A single asparagine stands among the aspartates of a helix in the target, a DUF1877 domain-containing protein from Betaproteobacteria. Its neutral amide lies near the center of a site where acidic side chains alternate with glycines and alanines, and where flanking loops supply a lysine and an arginine. The binder is an antibody Fv, with heavy chain (HC) and light chain (LC) each numbered sequentially. Every structure and binding effect described here comes from prediction, and none from experiment.

Target sequence: MGMLVNVVVADPEDAGAIIESPKPIEEEWKGFESRGLDQAKFAMLHALLTGELFDEAMSDCGPVYAASEEGPWLMKLPDETVQQLARLDEDALDRVGEELAATEEFEADGWPSDAVMGFVNDLADLAGVARAQGRAMFVWMAADA

Starting Fv: VH: QVQLQQSGPELVRPGASVKMSCKASGYTILHYRLHWVKQRPGQALEWIGMIATLTGGTTLNQKFRGKATLNVDKSSNTAYMQLSSLTSEDSAVYYCARGLSGLRYWGQGTTLTVSS VL: DIQMTQSPASLSASVGETVTITCRASENDNVVFTWYQQKQGKSPQLLVYNNDELYEGVPSRFSGSGSGTQFSLKINSLQPEDFGGYFCQHDYGNLLTFGGGTKLEVK

In silico complex, binder last:
């Protein structure tokens, strides 16, 4: 699945502007770009951090809003996910990254372990910024042309 | 545990190029972004740029575009910076630094002297 | 567009005093501040990140605070090992800028 993904820090009121953006990280929002992420991957991370069952985590990582049938799509990360990521030290992040890399959500899509580790670290770094600013995190997804 | 070991001092002539290294130990270099920082004697720190070590993508301070080139060698867990068209203003200590929310680990610095 | 002013550039104080160093950036709601100590001839060391979070192992007499575009590093009850250089850093998107530095000297 060739999804282009921007994970950004923003005020909740910015959701409308983010979903309408052609590429949020090229605009005013601090964030990072990735590929091949989806709701299920974030839900698995949420479940690992909270102890929730996967079905509950999918619900908490929703809803996913669509600008059109062809995207882009937007979801807000649960505030608890952001707060827990912001509090993890490097040893805990390593353990979360290793566990996440072993999940079907990442293995079935062929994610190398190093890529999962890098993703978790980038996400935790951004979560620290979100906490410091009192802001939310959004996941913007678009078909990768 | 986590260490960034930088290459030794360089003495070079104006107009030449130099390539310096930053070897990571205690962690896998591909897992974290890596930054380079310049400091002339008695002066402030100056950010050169960052490399996303997994992908090789870079973000450079505009001042250093065309001057600095950043690379990573996965197999040796080592990052490199090349400086070109050297002048006396390039004489400085150069640091590599790894961040997760702030630059937490710094190399010991590489001193570059460009002779007049 | 982004500029940063760190003040004061030089500061003299005695052991036991409390000092404050300030950084100000141009107005921007995406700014995050970080503080470093650098002793003569050494690499910088992280003190405070994400505005007010104390890095592990840094004594609690250090604190970061502020809002908007102005942040400060406060050092309560200075110890002999606290004398040296101090730098702030701010992020604007994926770009980093360092302040001009503050030299903290024993009076």
């Amino acid at each position: 699945m060739g999804m282009l993904v921007n994970v950004v820090v923003a005020d909740p009121e910015d959701a409308g502007a983010i979903i309408e953006s052609p590429k949020p990280i090229e605009e005013e929002w601090k964030g990072f770009e990735s590929r091949g992420l989806d709701q299920a991957k974030f839900a698995m991370l949420h479940a690992l951090l909270t102890g929730e069952l996967f079905d509950e985590a999918m619900s908490d990582c929703g809803p996913v809003y669509a600008a059109s049938e062809e995207g882009p799509w937007l979801m807000k990360l649960p505030d608890e996910t952001v707060q827990q990521l912001a509090r993890l030290d490097e040893d805990a992040l390593d353990r979360v990254g290793e566990e996440l890399a072993a999940t079907e959500e990442f293995e079935a899509d062929g994610w190398p372990s190093d890529a999962v580790m890098g993703f978790v670290n980038d996400l935790a770094d951004l979560a620290g910024v979100a906490r410091a600013q009192g802001r939310a995190m959004f996941v913007w997804m678009a078909a990768d042309a | 545990q986590v260490q960034l070991q930088q290459s030794g001092p360089e003495l070079v002539r104006p107009g030449a190029s130099v390539k310096m290294s930053c070897k990571a130990s205690g962690y896998t270099i591909l897992h974290y972004r890596l930054h380079w920082v310049k400091q002339r004697p008695g002066q402030a720190l100056e950010w050169i740029g960052m490399i996303a070590t997994l992908t090789g993508g870079t973000t450079l301070n505009q001042k250093f575009r065309g001057k600095a080139t950043l690379n990573v060698d996965k197999s040796s867990n080592t990052a490199y910076m090349q400086l070109s068209s050297l002048t006396s203003e390039d004489s400085a200590v150069y640091y590599c630094a790894r961040g997760l929310s702030g630059l937490r680990y710094w190399g010991q610095g590489t001193t570059l002297t460009v002779s007049s | 567009d982004i500029q940063m002013t760190q003040s004061p550039a030089s500061l003299s104080a005695s052991v036991g005093e409390t000092v404050t160093i300030t950084c100000r950036a141009s107005e921007n709601d995406n700014v995050v501040f970080t503080w470093y100590q650098q002793k003569q001839g050494k690499s910088p060391q992280l003190l405070v990140y994400n505005n007010d979070e104390l890095y592990e192992g840094v004594p609690s007499r250090f604190s970061g605070s502020g809002s908007g575009t102005q942040f400060s590093l406060k050092i309560n009850s200075l110890q002999p090992e606290d004398f040296g250089g101090y730098f702030c850093q701010h992020d604007y998107g994926n770009l980093l800028t360092f302040g001009g530095g503050t030299k903290l000297e024993v009076k």

The asparagine is N121, in the target helix that runs through D114, D122, D125 and Q133. In the starting model, HC covers the acidic stretch of this helix and reaches E90 on a neighboring one. LC meets the far end of the helix and the loops bearing K30 and R135. Each mutant is made from the working design, the best one so far, and compared with it.

## HC H31->S

Serine in place of HC H31, in CDR-H1, is disfavored by the calculation. The histidine donates or accepts hydrogen bonds through a flat ring, and here it bonds to target D114 while resting against D114 and M117. Its backbone also forms a hydrogen bond with target N121. Serine keeps only that backbone bond, which suggests that the side chain makes a contribution of its own that a short hydroxyl cannot replace. Histidine stays.

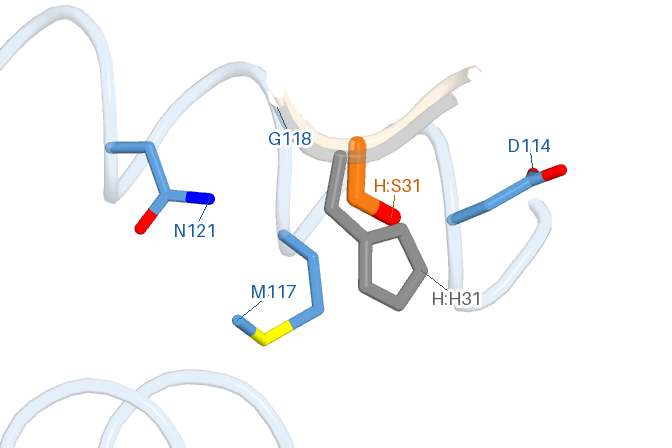
HC H31->S near target D114, M117 and N121, with the old side chain in gray, the new one in orange and target residues in blue. The close-ups each come from a single predicted structure, whose polar contacts are dashed; a bond that most other predictions lack is treated as absent in the text.

## HC S101->N

The mutant with HC S101->N, in CDR-H3, is predicted to bind more tightly. Serine forms hydrogen bonds to target D125 through both its backbone and its side chain, whereas asparagine retains just the backbone bond. The contacts therefore do not explain the gain. An amide may fit the space beside D125 better than a hydroxyl does, but that is conjecture. N101 enters the working design.

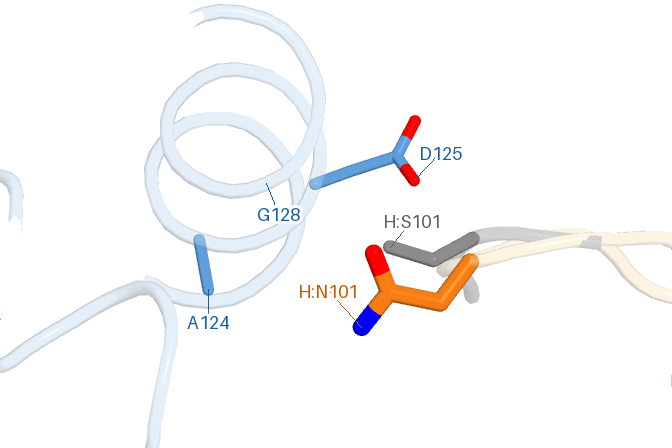
HC S101->N beside target A124, D125 and G128.

## HC H31->S with N101 present

Made on the design that now carries N101, HC H31->S gives a much poorer predicted binder. Once more the side-chain hydrogen bond to target D114 and the packing against D114 and M117 disappear, leaving the backbone bond to N121. The change in CDR-H3 evidently does not compensate for removing this ring from CDR-H1, although the contacts do not show why the penalty is now larger. H31 is retained.

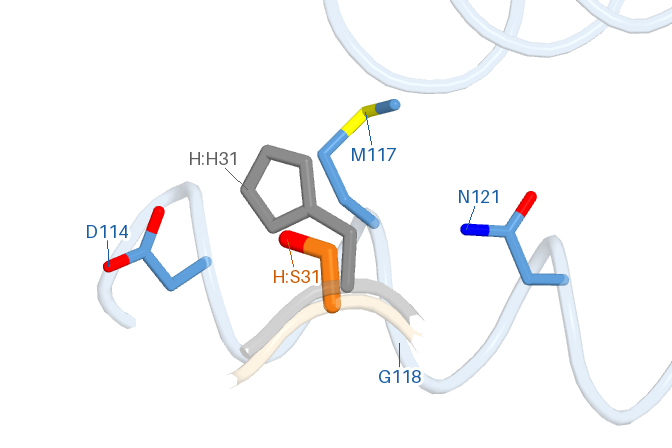
HC H31->S in the N101 design, with target D114, M117, G118 and N121.

## HC Y32->R

The CDR-H1 substitution HC Y32->R is predicted to diminish binding sharply. Tyrosine lies against target N121. Arginine keeps that contact and adds salt bridges to target E90 and D94, but HC L100 loses its own contact with N121.

Matching charges looks attractive on so acidic a surface. However, charged groups must shed water to pair, and HC R98 and R104 already engage E90. A further arginine may crowd this region and disturb the packing that a ring supports. The working design keeps tyrosine.

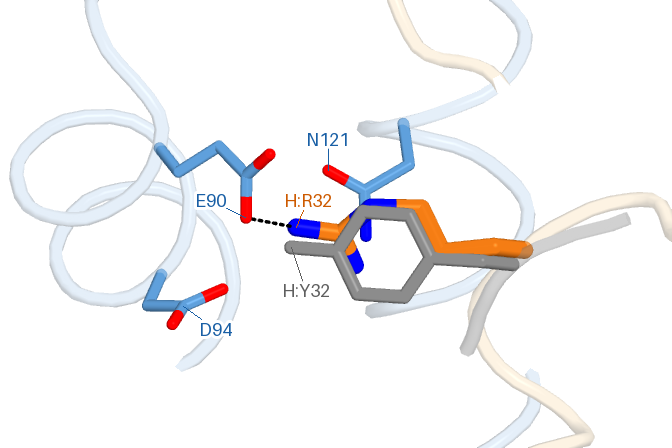
HC Y32->R among target E90, D94 and N121.

## LC Y92->F

Predicted binding is essentially unchanged by LC Y92->F, in CDR-L3. The tyrosine only grazes E28 in a target loop, and phenylalanine, which lacks the hydroxyl, makes no persistent contact with the target. So marginal an interaction probably has little to contribute. The substitution is not adopted.

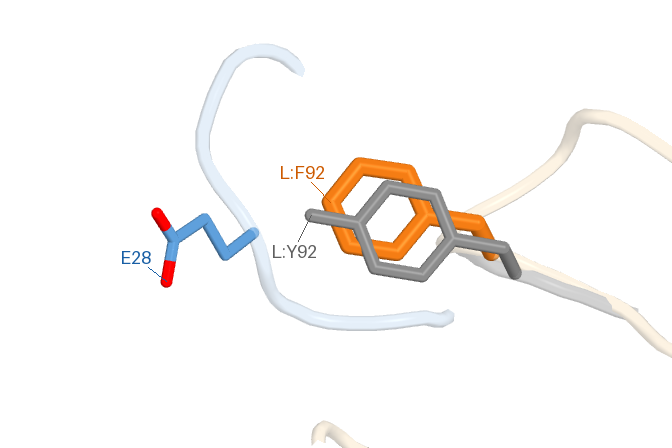
LC Y92->F near target E28.

## LC E53->D

Shortening LC E53 to aspartate, in CDR-L2, leaves the Fv about as likely to bind, by the model. Glutamate pairs with target R131 in the starting structure but makes only glancing contact with it in the working design. Aspartate forms a salt bridge to that arginine. An ion pair that comes and goes between related structures may be worth little, perhaps because water competes well for both partners. E53 remains.

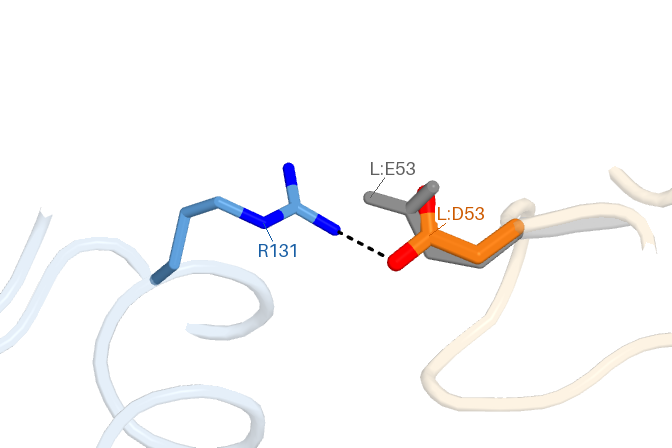
LC E53->D opposite target R131.

## LC V31->H

The calculation is indifferent to LC V31->H, in CDR-L1. Valine just brushes target Q133, at the end of the central helix, and histidine does the same. A small branched hydrocarbon and a polar ring differ considerably, so their equivalence suggests that this side chain has little part in recognition. Valine is kept.

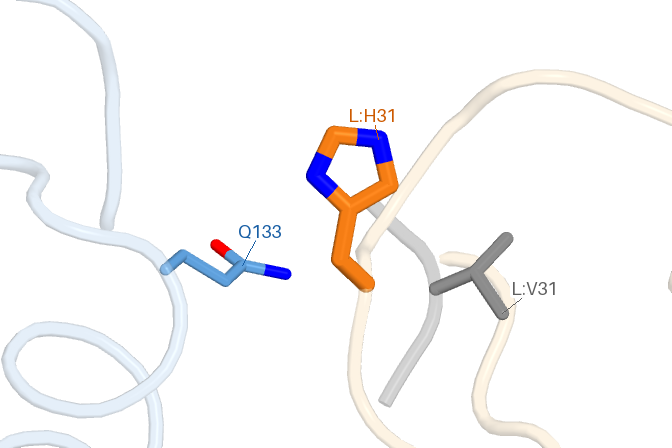
LC V31->H next to target Q133.

## HC H31->E

With glutamate at HC position 31, the Fv is predicted to bind far more weakly. The new side chain still lies against target D114 and M117, and the backbone bond to N121 survives, but the hydrogen bond to D114 is lost. Farther away, the salt bridges from HC R104 to target E90 and from LC D91 to target K30 also disappear.

Placing one carboxylate beside another is likely to be repulsive, and the distant losses hint that the whole Fv shifts in response. The working design keeps H31.

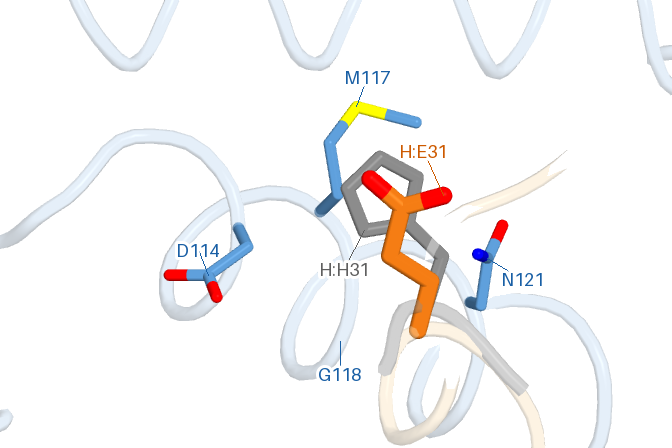
HC H31->E beside target D114, M117 and N121.

## HC H31->Y

HC H31->Y is strongly disfavored by the calculation. Tyrosine reproduces the local interactions of histidine: the hydrogen bond to target D114, the packing against D114 and M117, and the backbone bond to N121. The only contact lost is between LC N50 and target G128.

These contacts hardly account for so large an effect. One possibility is that the longer side chain reaches D114 only by slightly displacing the Fv, so that the same interactions form with poorer geometry. Histidine is again retained.

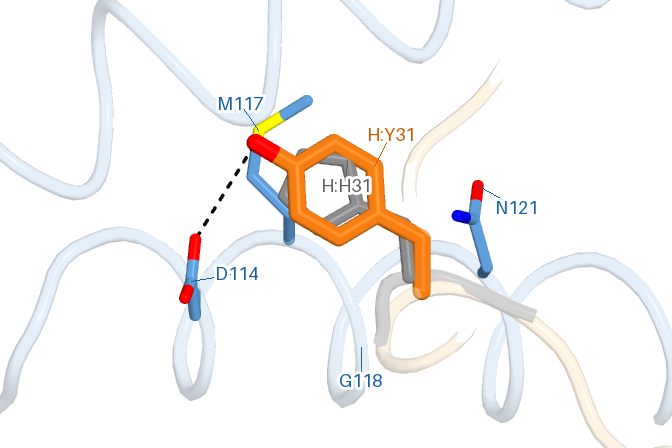
HC H31->Y against target D114, M117 and N121.

## HC L54->W

Tryptophan at HC position 54, in CDR-H2, is predicted to boost binding. Leucine touches only target A115, whereas the indole extends across A115, G118 and D122, on successive turns of the helix. Alanine has little side chain and glycine none, so together they leave a shallow, open patch. A broad, flat ring can cover such a patch closely, which is the likely source of the gain. W54 joins N101 in the working design.

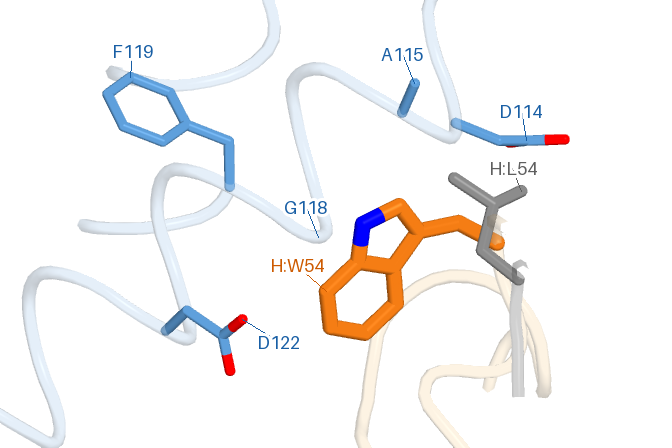
HC L54->W over target A115, G118 and D122.

## HC R98->Y

The mutant carrying HC R98->Y, at the base of CDR-H3, is far less likely to bind, by the model. Arginine forms a salt bridge with target E90, while tyrosine finds no lasting partner on the target. HC W54 gains a contact with target D114, but HC H31 loses its hydrogen bond to that residue.

The substitution thus removes an ion pair and appears to unsettle the other CDRs, and either effect could contribute to the penalty. R98 stays.

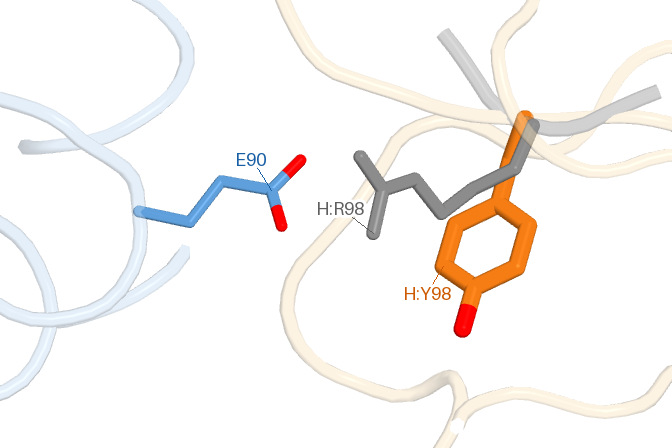
HC R98->Y near target E90.

## LC N28->D

LC N28->D, in CDR-L1, yields neither a better nor a poorer predicted binder. Asparagine makes only slight contact with target E28, and aspartate makes none that persists. The added negative charge is probably tolerated because the side chain can stay in solvent, clear of the glutamate. The working design is unchanged.

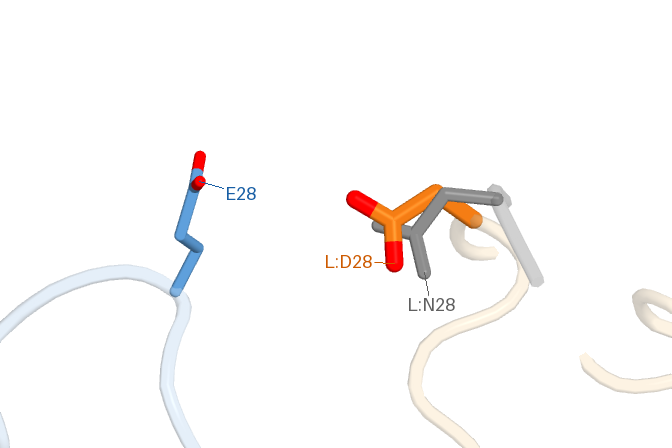
LC N28->D near target E28.

## HC H31->L

Leucine at HC position 31 is predicted to diminish binding greatly. It preserves the packing against target D114 and M117 and the backbone bond to N121, but a hydrocarbon cannot form a hydrogen bond with D114. Filling the space is apparently insufficient. Taken with serine, glutamate and tyrosine, this result suggests that the position needs both the compact shape and the polarity of histidine, which is kept.

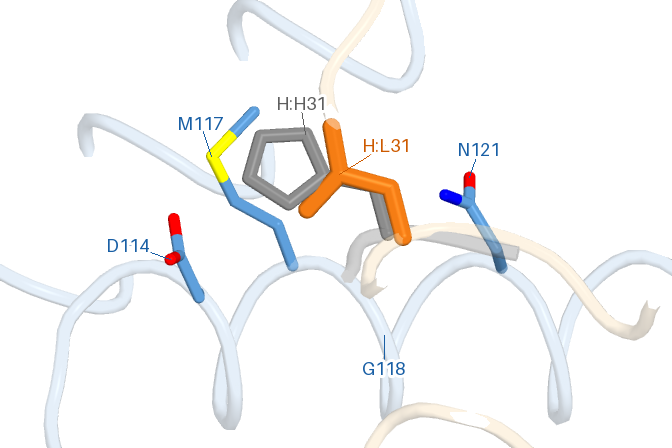
HC H31->L against target D114, M117 and N121.

## LC V32->I

Enlarging LC V32 to isoleucine, in CDR-L1, has no appreciable effect on predicted binding. Both residues nestle against target V129 and Q133, so the extra carbon finds no new partner. Elsewhere, HC L100 loses contact with target E90. Either branched hydrophobic side chain seems adequate for this end of the helix, and valine remains.

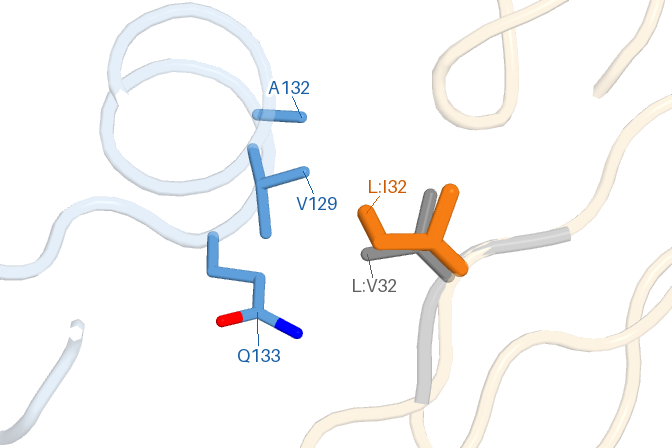
LC V32->I beside target V129, A132 and Q133.

## HC Y32->F

The Fv with HC Y32->F is predicted to bind about as tightly as the working design. Phenylalanine rests against target N121 just as tyrosine does, so the hydroxyl appears dispensable. Set beside the arginine mutant, this points to the uncharged aromatic ring as the useful feature. With nothing gained, Y32 stays.

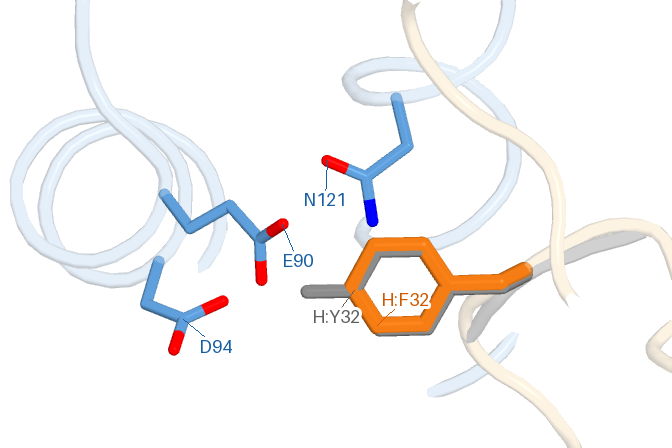
HC Y32->F with target E90, D94 and N121.

## LC Y92->V

Replacing LC Y92 with valine is neither favored nor disfavored by the calculation. Both side chains merely skim target E28. Since phenylalanine is also tolerated, neither the hydroxyl nor the ring seems to matter much at this edge of the interface. Tyrosine is left in place.

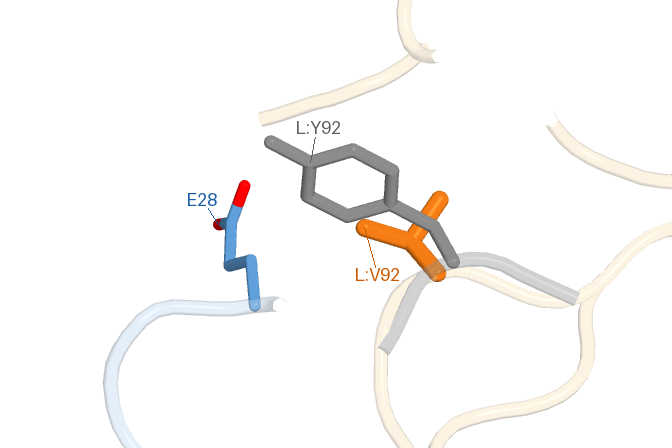
LC Y92->V near target E28.

## HC L100->F

HC L100->F, in CDR-H3, makes an equally good predicted binder. Leucine sits between two target helices, touching E90 on one and N121, A124 and D125 on the other. Phenylalanine keeps these contacts and also reaches target L93. The space evidently accepts a larger hydrophobic group, but the contacts do not reveal why the added reach brings no benefit. L100 is retained.

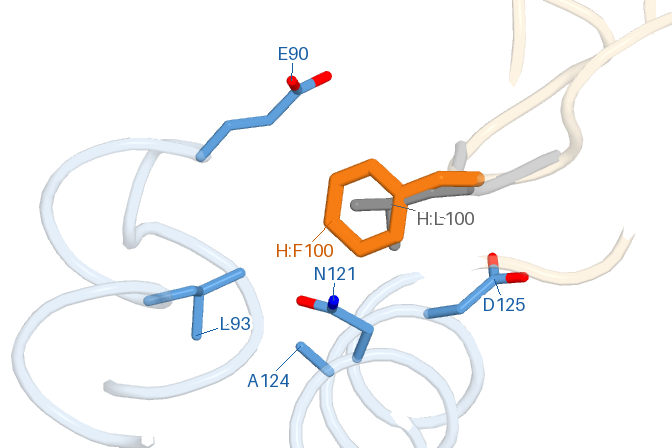
HC L100->F among target E90, L93, N121, A124 and D125.

## The resulting Fv

The best design carries HC S101->N and HC L54->W. It is a much better predicted binder than the starting Fv, and its interface is modelled with confidence.

Final Fv: VH: QVQLQQSGPELVRPGASVKMSCKASGYTILHYRLHWVKQRPGQALEWIGMIATWTGGTTLNQKFRGKATLNVDKSSNTAYMQLSSLTSEDSAVYYCARGLNGLRYWGQGTTLTVSS VL: DIQMTQSPASLSASVGETVTITCRASENDNVVFTWYQQKQGKSPQLLVYNNDELYEGVPSRFSGSGSGTQFSLKINSLQPEDFGGYFCQHDYGNLLTFGGGTKLEVK

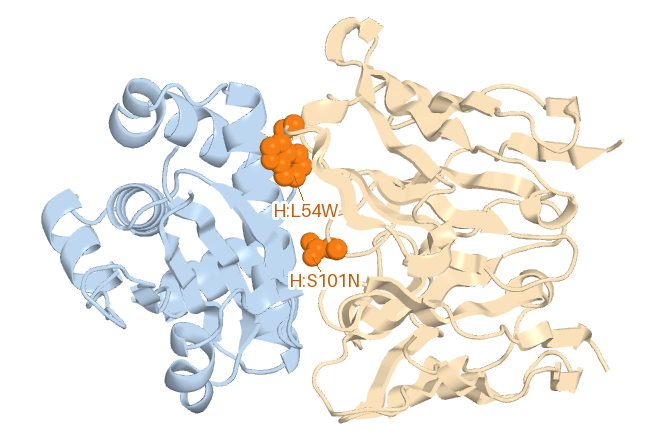
The final complex, with the target in pale blue, the binder in pale orange and the side chains that differ from the start as orange spheres.

## What the target asks of a binder

The predictions favor close HC coverage of the target helix from D114 to D125. They call for histidine at HC 31, against D114 and M117, and an aromatic ring at HC 32, against N121. Tryptophan is preferred to leucine at HC 54, over the open patch around G118. Leucine or phenylalanine suits HC 100, and asparagine is preferred to serine at HC 101, whose backbone bonds to D125. Arginine belongs at HC 98, paired with E90. HC R33 and R104 also form salt bridges, to D122 and E90, though neither is tested by substitution.

LC completes the modelled interface with valine or isoleucine at position 32, against target V129 and Q133, and with untested ion pairs from D29 to target R135 and from D91 to target K30. The substitutions tried at LC 28, 31, 53 and 92 make little predicted difference.

The calculations argue against replacing HC H31, removing the charge of HC R98, or putting arginine at HC 32 simply because acids lie nearby. On this surface, an added salt bridge or a preserved hydrogen bond does not ensure tighter predicted binding, and the side chain's shape appears to matter as much as its charge.